Q: The target is a Rap1a/Tai family immunity protein from Enterobacterales.

Target sequence: MKRLIFAVALSVVTFHCSAYDGNDLYTWAKEYKNDSDGRYVQQGFYMGYVTASASYTEIQGRICPPQHTKNEQYFDIVYAYLKDHPATRTDDALIIIEKSLMEVWPCRKP

Starting minibinder: SKEELIEKILQVFADFLYDYLVKKVGIDPDDTKELIEKVIDAILNSSPKDMFDLIDKLRKDFIKKNKDYKIDPKELKELFSNFVSMIVLILLKQ

Predicted structure:
């Protein structure tokens, strides 16, 4: 890989992460939920995007999932939220993921 | 540095994809290297909206060219999911 390609990579990846809204996320979420043949890239992106966003949200202490939570639960929760809240799809994708997970796994004080 | 970590993750992704397609599936090394270069180029140089269509077209054309091989779609989903997860997590921590 050339050094110039690396510099461009950082800029493009940063724009990809911040450029998505709930409409983009819902498009990928439907590919995941339907298990569409030949659409594995979109399914993988959805799964990876939600996994990273959920991990970040949990590290920040904003969600408190039970022990032994499976990744599929994250994917299904986010999908269901997008499906049931069409008016919110213009919001930032990361905010939608956080909201949907906080709704089902709020943190409780001991 | 963030730049160095992203470069390493891209190299790890490329190495995993190569090992899967060449060593596990048995596809021609030169065809596999060409695919990986084009996938990396699509990630680096396409618009956010176009990236998925480009990568999906590259995948479809590659599978069609190599239709006699058994490529497990679950492994491809998991490989791409892991790659995306690592990149997004690095960007969110900054």

A: Every structure and every effect on binding here is computed, a model's judgment of the interface and not a measurement.

Q: The first design is I40L+F80Q. The binder's Ile40 has no lasting target contact, while its Phe80 rests on the target's Val41, Gly44 and Phe45. Is the pair predicted to strengthen binding?

A: No, predicted binding weakens, and no reliable pose emerges. Polar glutamine probably suits that greasy patch poorly, though I40L may contribute. The starting design remains the incumbent, the best so far.

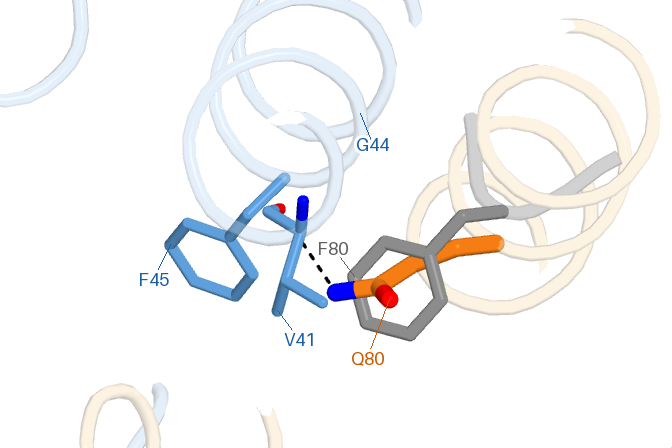
F80Q beside the target's Val41, Gly44 and Phe45, with the old side chain gray, the new one orange and target residues blue. Dashes in these pictures mark polar contacts in a single prediction; a bond that most other predictions lack is treated as absent in the text.

Q: The binder's Ile87, in helix 4, makes no consistent target contact. Is predicted binding up, down or flat after I87V?

A: Down, with no dependable pose. The contacts don't explain why, and the incumbent stays.

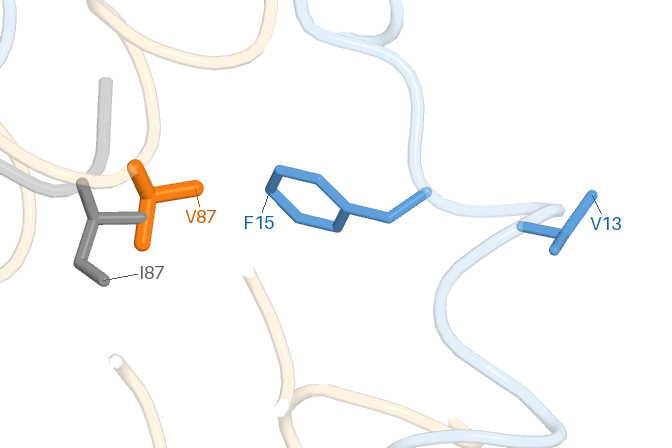
I87V near the target's Val13 and Phe15.

Q: The binder's Leu44 grazes the target's Val8 and Val12, and its Ser81 sits on Gly44, hydrogen bonding to the backbone of Gly48. What happens with L44K+S81A?

A: Predicted binding improves, making this the incumbent. Lys44 brushes the target's Ala9, Ser11, Val12 and Thr14. Ala81 gives up the hydrogen bond and nestles against the target's Gly44 and Met47. A small nonpolar group plausibly suits a helix face left open by glycine, but either substitution could be responsible.

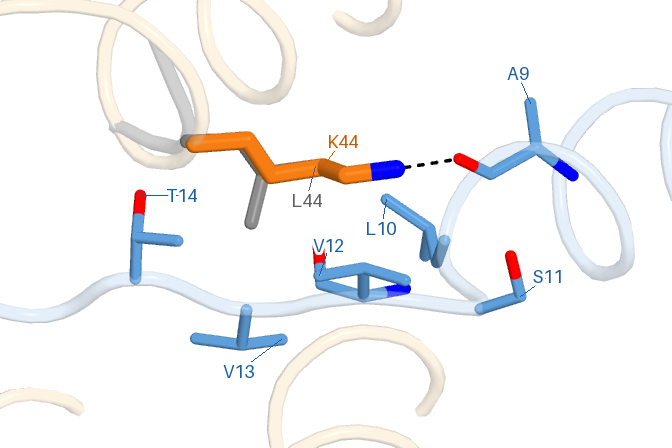
L44K with target residues Ala9 through Thr14, the old binder overlaid on the new pose.

Q: The binder's Ile6 lies against the target's Val13, and its Val88 against Cys17, Tyr49 and Ala52. Is the computed effect of I6L+V88I on affinity positive, negative or null?

A: Strongly negative in the prediction, and the pose becomes uncertain. An extra carbon at position 88 may crowd a snug site, although I6L is not tested apart. Both are dropped.

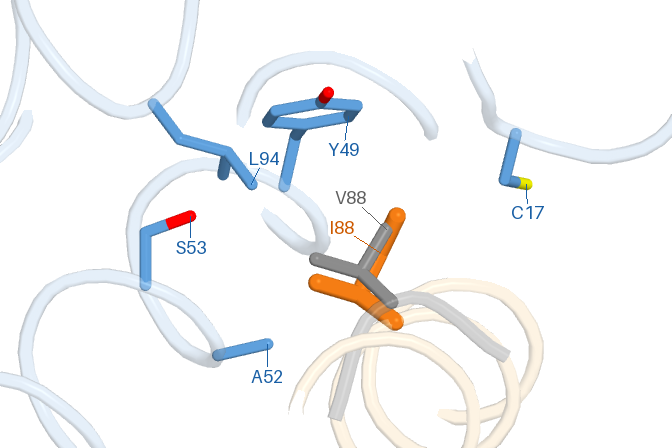
V88I among the target's Cys17, Tyr49, Ala52, Ser53 and Leu94.

Q: Asp15, in the binder's helix 1, has no regular partner on the target. Is D15E expected to tighten the hold?

A: No, predicted binding stays roughly where it was. The longer Glu15 forms a salt bridge with the target's Arg3, and neighboring binder residues reach Leu4 and Val8, while the binder's Phe52 loses the target's Tyr20. These changes may cancel, or contacts near the target's N-terminus may count for little. The incumbent stands.

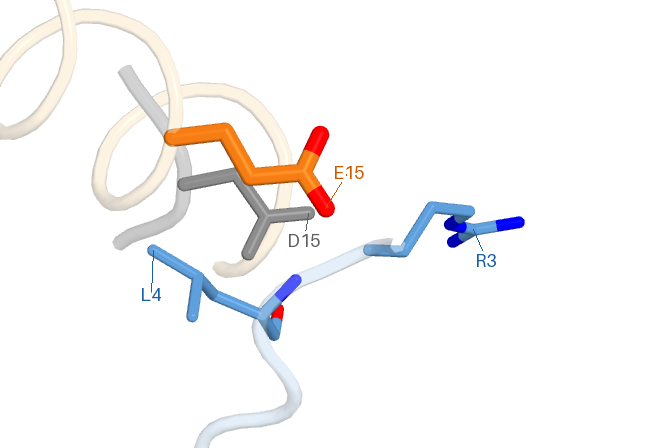
D15E with the target's Arg3 and Leu4.

Q: The binder's Lys93 only skims the target's Tyr56. Up, down or flat for K93Q?

A: Flat, by the prediction. Gln93 skims the same ring, suggesting that the charge matters little here. Lysine stays.

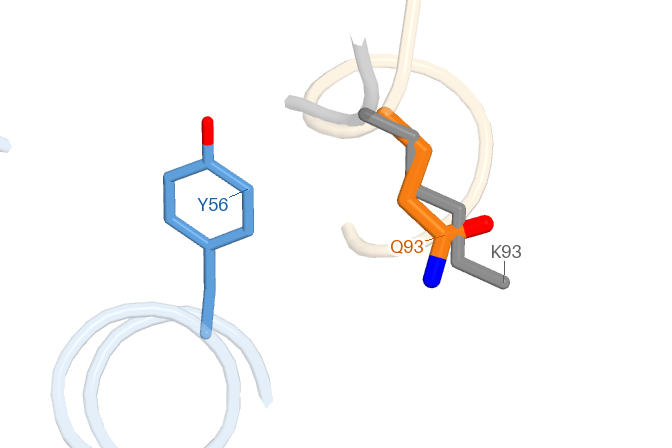
K93Q beside the target's Tyr56.

Q: Neither Phe16 in the binder's helix 1 nor Asn45 in its helix 2 keeps contact with the target. What comes of F16S+N45S?

A: Modelled binding improves, and this becomes the incumbent. Neither serine holds a target contact, but the pose shifts: the binder's Phe52 gains the target's Gln42 and its Asp56 gains Val41, while its Arg59 stops resting on Gly38. The benefit seems indirect and can't be assigned to either serine.

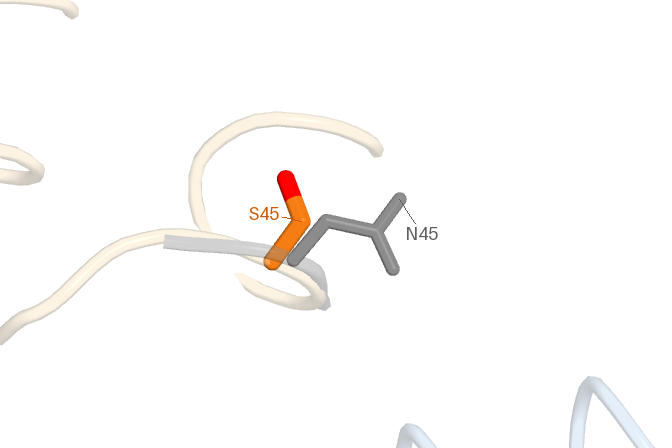
N45S, with the old binder overlaid on the new pose and no target residue close enough to draw.

Q: The binder's Ile55 touches the target's Val41. Its Leu92 lies on Ser53, Tyr56 and Leu94, with a backbone hydrogen bond to Tyr56. Is I55V+L92M positive, negative or null for affinity?

A: Null in the model. Val55 still reaches the target's Val41, and Met92 keeps all three neighbors but not the hydrogen bond. Flexible methionine apparently fills much the same space as leucine. Neither is adopted.

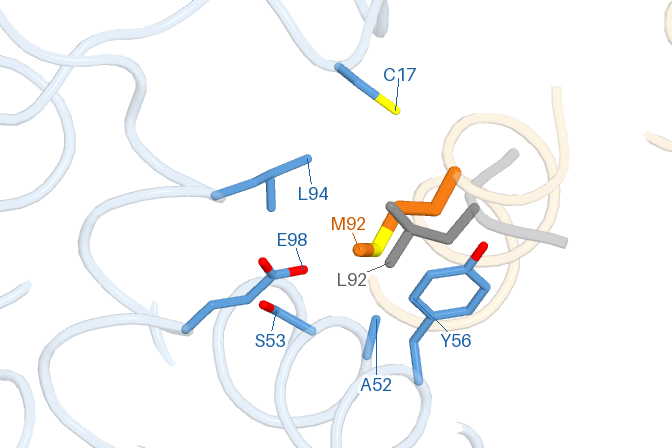
L92M with the target's Ser53, Tyr56, Leu94 and nearby residues.

Q: Does L92W, replacing that same leucine on the target's Ser53, Tyr56 and Leu94, strengthen predicted binding?

A: No, the prediction is weaker binding, so leucine stays. Trp92 keeps the target's Tyr56 and Leu94 but loses Ser53 and the hydrogen bond, and the binder's Asp56 comes off the target's Val41. Methionine lacks that bond too without an evident cost, so the rigid bulk of tryptophan is the likelier problem.

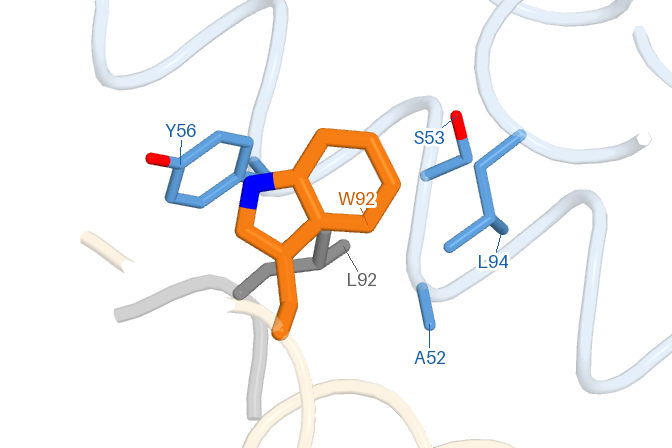
L92W with the target's Ala52, Ser53, Tyr56 and Leu94.

Q: Phe52, in the binder's helix 3, nestles among the target's Trp28, Val41, Gln42 and Phe45. Is binding up, down or flat after F52Y?

A: Predicted to be flat. Tyr52 hydrogen bonds to the target's Tyr20 and keeps the other contacts except Val41. The pose moves, adding contacts near the target's N-terminus and taking the binder's Pro48 off the target's His16. The new bond may only repay the cost of pulling a hydroxyl from water. The incumbent holds.

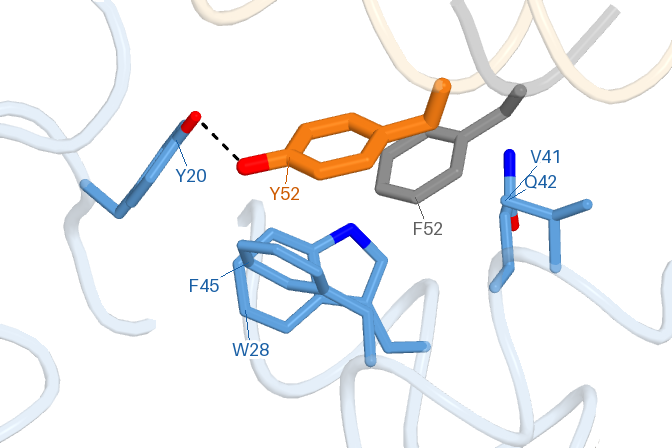
F52Y among the target's Tyr20, Trp28, Val41, Gln42 and Phe45.

Q: What happens with I55V alone, where the binder's isoleucine meets the target's Val41?

A: Predicted binding is roughly unchanged. Valine preserves the contact, so the extra carbon seems dispensable. The incumbent keeps Ile55.

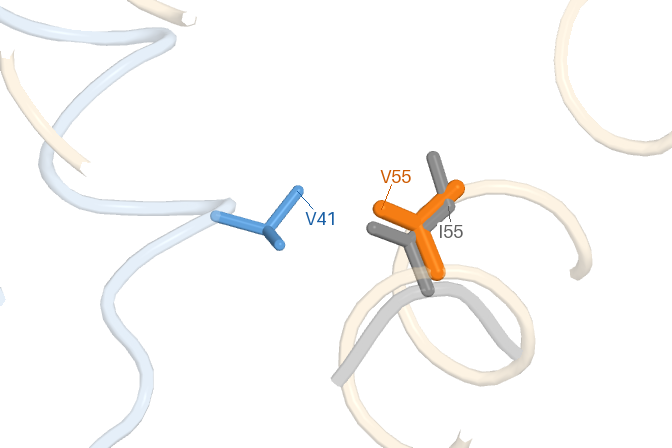
I55V against the target's Val41.

Q: The binder's Lys44 now rests on the target's Val8, and its Phe52 on Trp28, Val41, Gln42 and Phe45. Is K44Y+F52R positive, negative or null?

A: Negative for computed affinity, so both are dropped. Tyr44 meets the target's Ile5 and Ala9, while Arg52 hydrogen bonds to Tyr20 and keeps Trp28 and Phe45. The binder's Met51 loses the target's Phe45, and its Leu92 loses the bond to Tyr56. A long charged side chain may disturb this aromatic patch, but K44Y could share the blame.

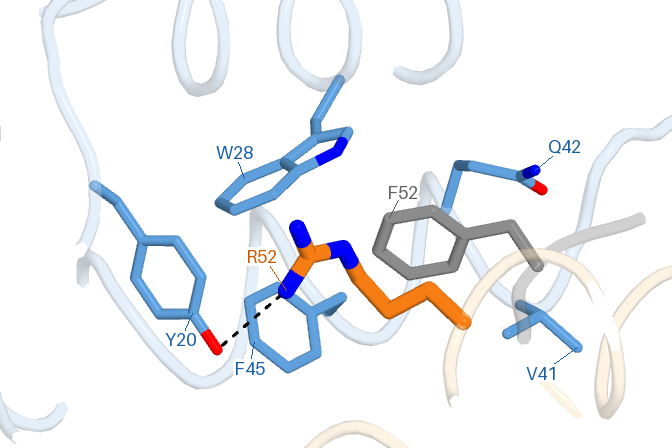
F52R among the target's Tyr20, Trp28, Val41, Gln42 and Phe45.

Q: The binder's Glu3 just brushes the target's Leu10, and its Ala81 sits on Gly44. Is E3D+A81V expected to strengthen binding?

A: No, predicted binding is far weaker, with no trustworthy pose. Branched valine may hold the two helices apart where alanine or serine fits, though E3D is not separately tested. The incumbent remains.

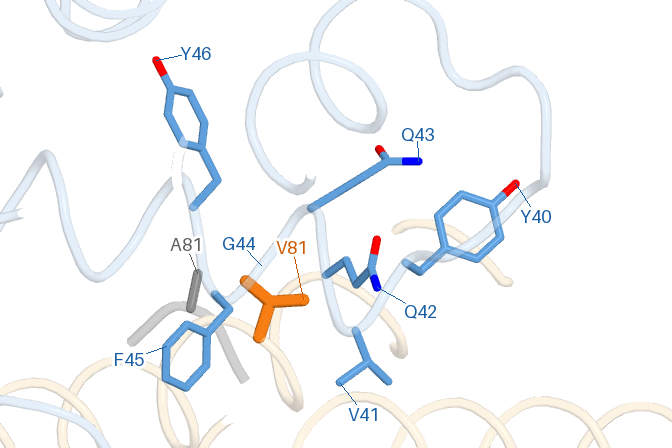
A81V overlaid on the earlier design's pose, with target residues Tyr40 through Tyr46.

Q: Up, down or flat after F52P, replacing the binder's ring that contacts the target's Trp28, Val41, Gln42 and Phe45?

A: Up by a large margin in the prediction, giving a new incumbent. Pro52 touches only the target's Phe45, and the pose shifts. The binder's Pro48 leaves the target's His16 for Ala19 and a backbone hydrogen bond to Tyr20, and its Lys49 regains a salt bridge with Asp24 seen in the starting design. Its Phe80 loses the target's Phe45. A compact, rigid residue early in helix 3 may let that end seat better than phenylalanine, tyrosine or arginine allows.

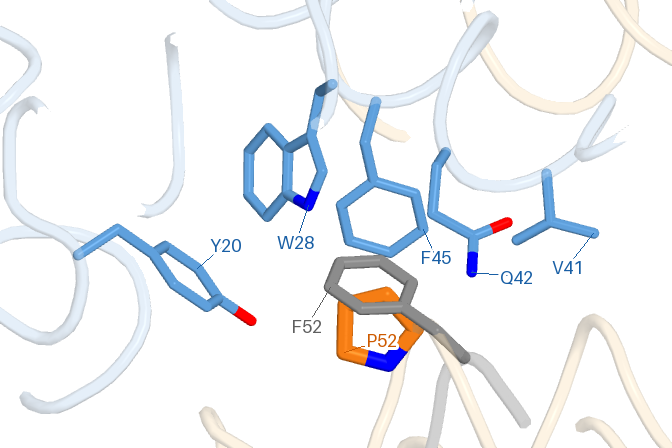
F52P with the target's Tyr20, Trp28, Val41, Gln42 and Phe45.

Q: The binder's Asp56 lies against the target's Arg39, Val41 and Gln42, hydrogen bonding to the backbone of Val41. What happens with D56S?

A: Modelled binding weakens, and aspartate stays. Ser56 keeps only a touch on the target's Val41. The binder's Asp53 picks up a salt bridge with the target's Arg39, but that and other rearrangements don't compensate. Serine probably lacks the reach and charge to hold this spot, where the target's helix begins.

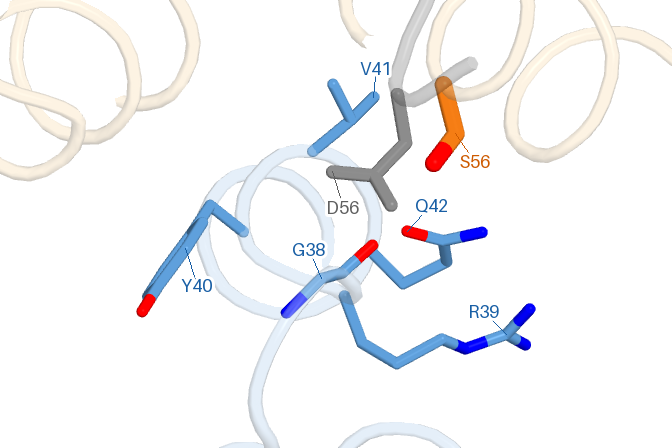
D56S beside target residues Gly38 through Gln42.

Q: The binder's Ile87 still has no stable contact, and its Lys93 now rests on the target's Tyr56. Is I87V+K93N positive, negative or null?

A: Null, as predicted, so the incumbent stays. Val87 meets the target's Phe15, and Asn93 keeps Tyr56. The binder's Lys77 gains the target's Met47, while its Lys44 and Leu89 lose Val8 and Ala52. Since I87V hurts predicted binding in the starting design, its effect seems to depend on the surrounding sequence.

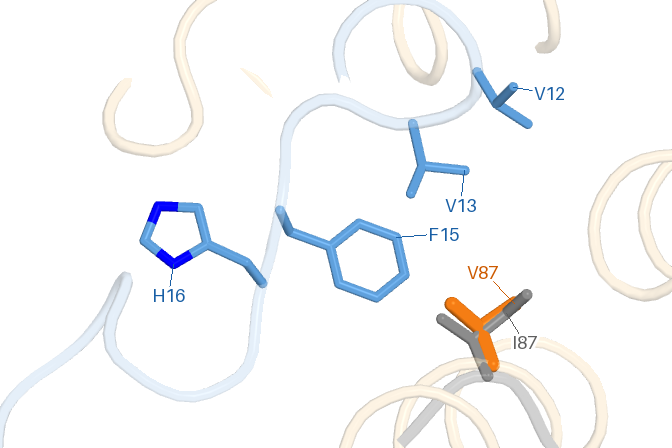
I87V near the target's Val12, Val13, Phe15 and His16.

Q: Does K93N alone, at the binder's contact with the target's Tyr56, strengthen predicted binding?

A: No, the prediction is about the same. Asn93 keeps that contact, and the binder's Lys44 slips off the target's Val8. As with glutamine, the charge appears unnecessary. The incumbent is retained.

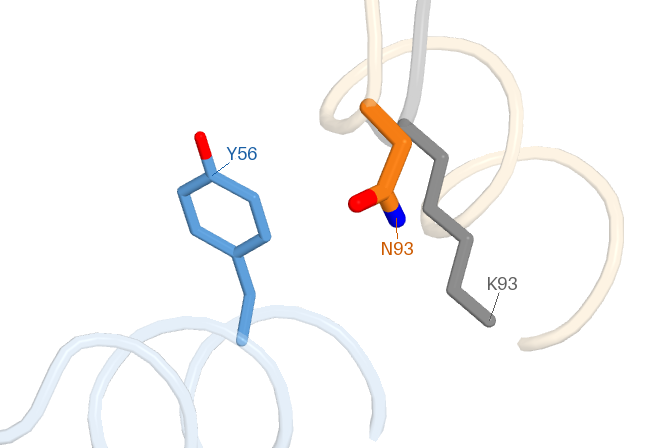
K93N beside the target's Tyr56.

Q: Which design comes out best overall?

A: The one carrying F16S+L44K+N45S+F52P+S81A. It is predicted to bind far better than the start, with a confidently modelled interface.

Its sequence: SKEELIEKILQVFADSLYDYLVKKVGIDPDDTKELIEKVIDAIKSSSPKDMPDLIDKLRKDFIKKNKDYKIDPKELKELFANFVSMIVLILLKQ

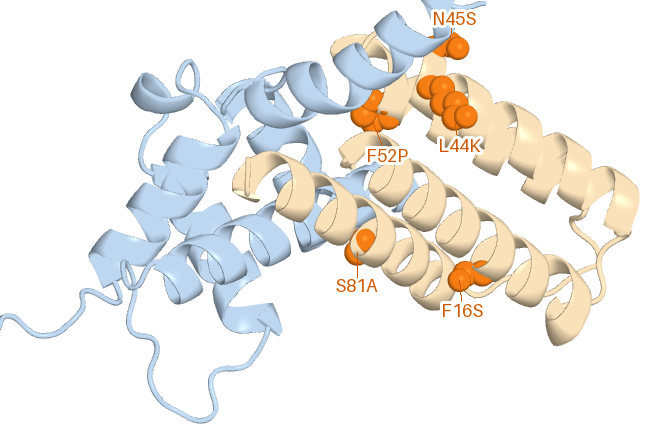
The final complex, with the target pale blue, the binder pale orange and side chains that differ from the start as orange spheres.

Q: What does this target want from a binder?

A: The predictions favor an interface carried by binder helices 3 and 4. In helix 3, they favor Pro48 against the target's Ala19 and Tyr20, Lys49 paired with Asp24, and Met51 and a compact Pro52 on Phe45. The clearest single-substitution evidence is for proline at 52 and for aspartate at 56, which bonds to the backbone of the target's Val41. Binder position 55 accepts isoleucine or valine.

Helix 4 seems to need closely fitted, mostly nonpolar side chains: Phe80 on the target's Val41, a small Ala81 over Gly44, Val84 and Val88 along the stretch from Phe45 to Ala52, and leucine or methionine at 92 against Tyr56 and Leu94. Binder position 93 tolerates several polar residues.

The predictions argue against tryptophan at binder position 92 and serine at 56. Glutamine at 80, valine at 81, isoleucine at 88 and arginine at 52 also look unfavorable, though each appears only in a pair. Added contacts near the target's N-terminus bring no clear predicted gain, whereas the larger lesson appears to be letting the two helices sit closely on the target.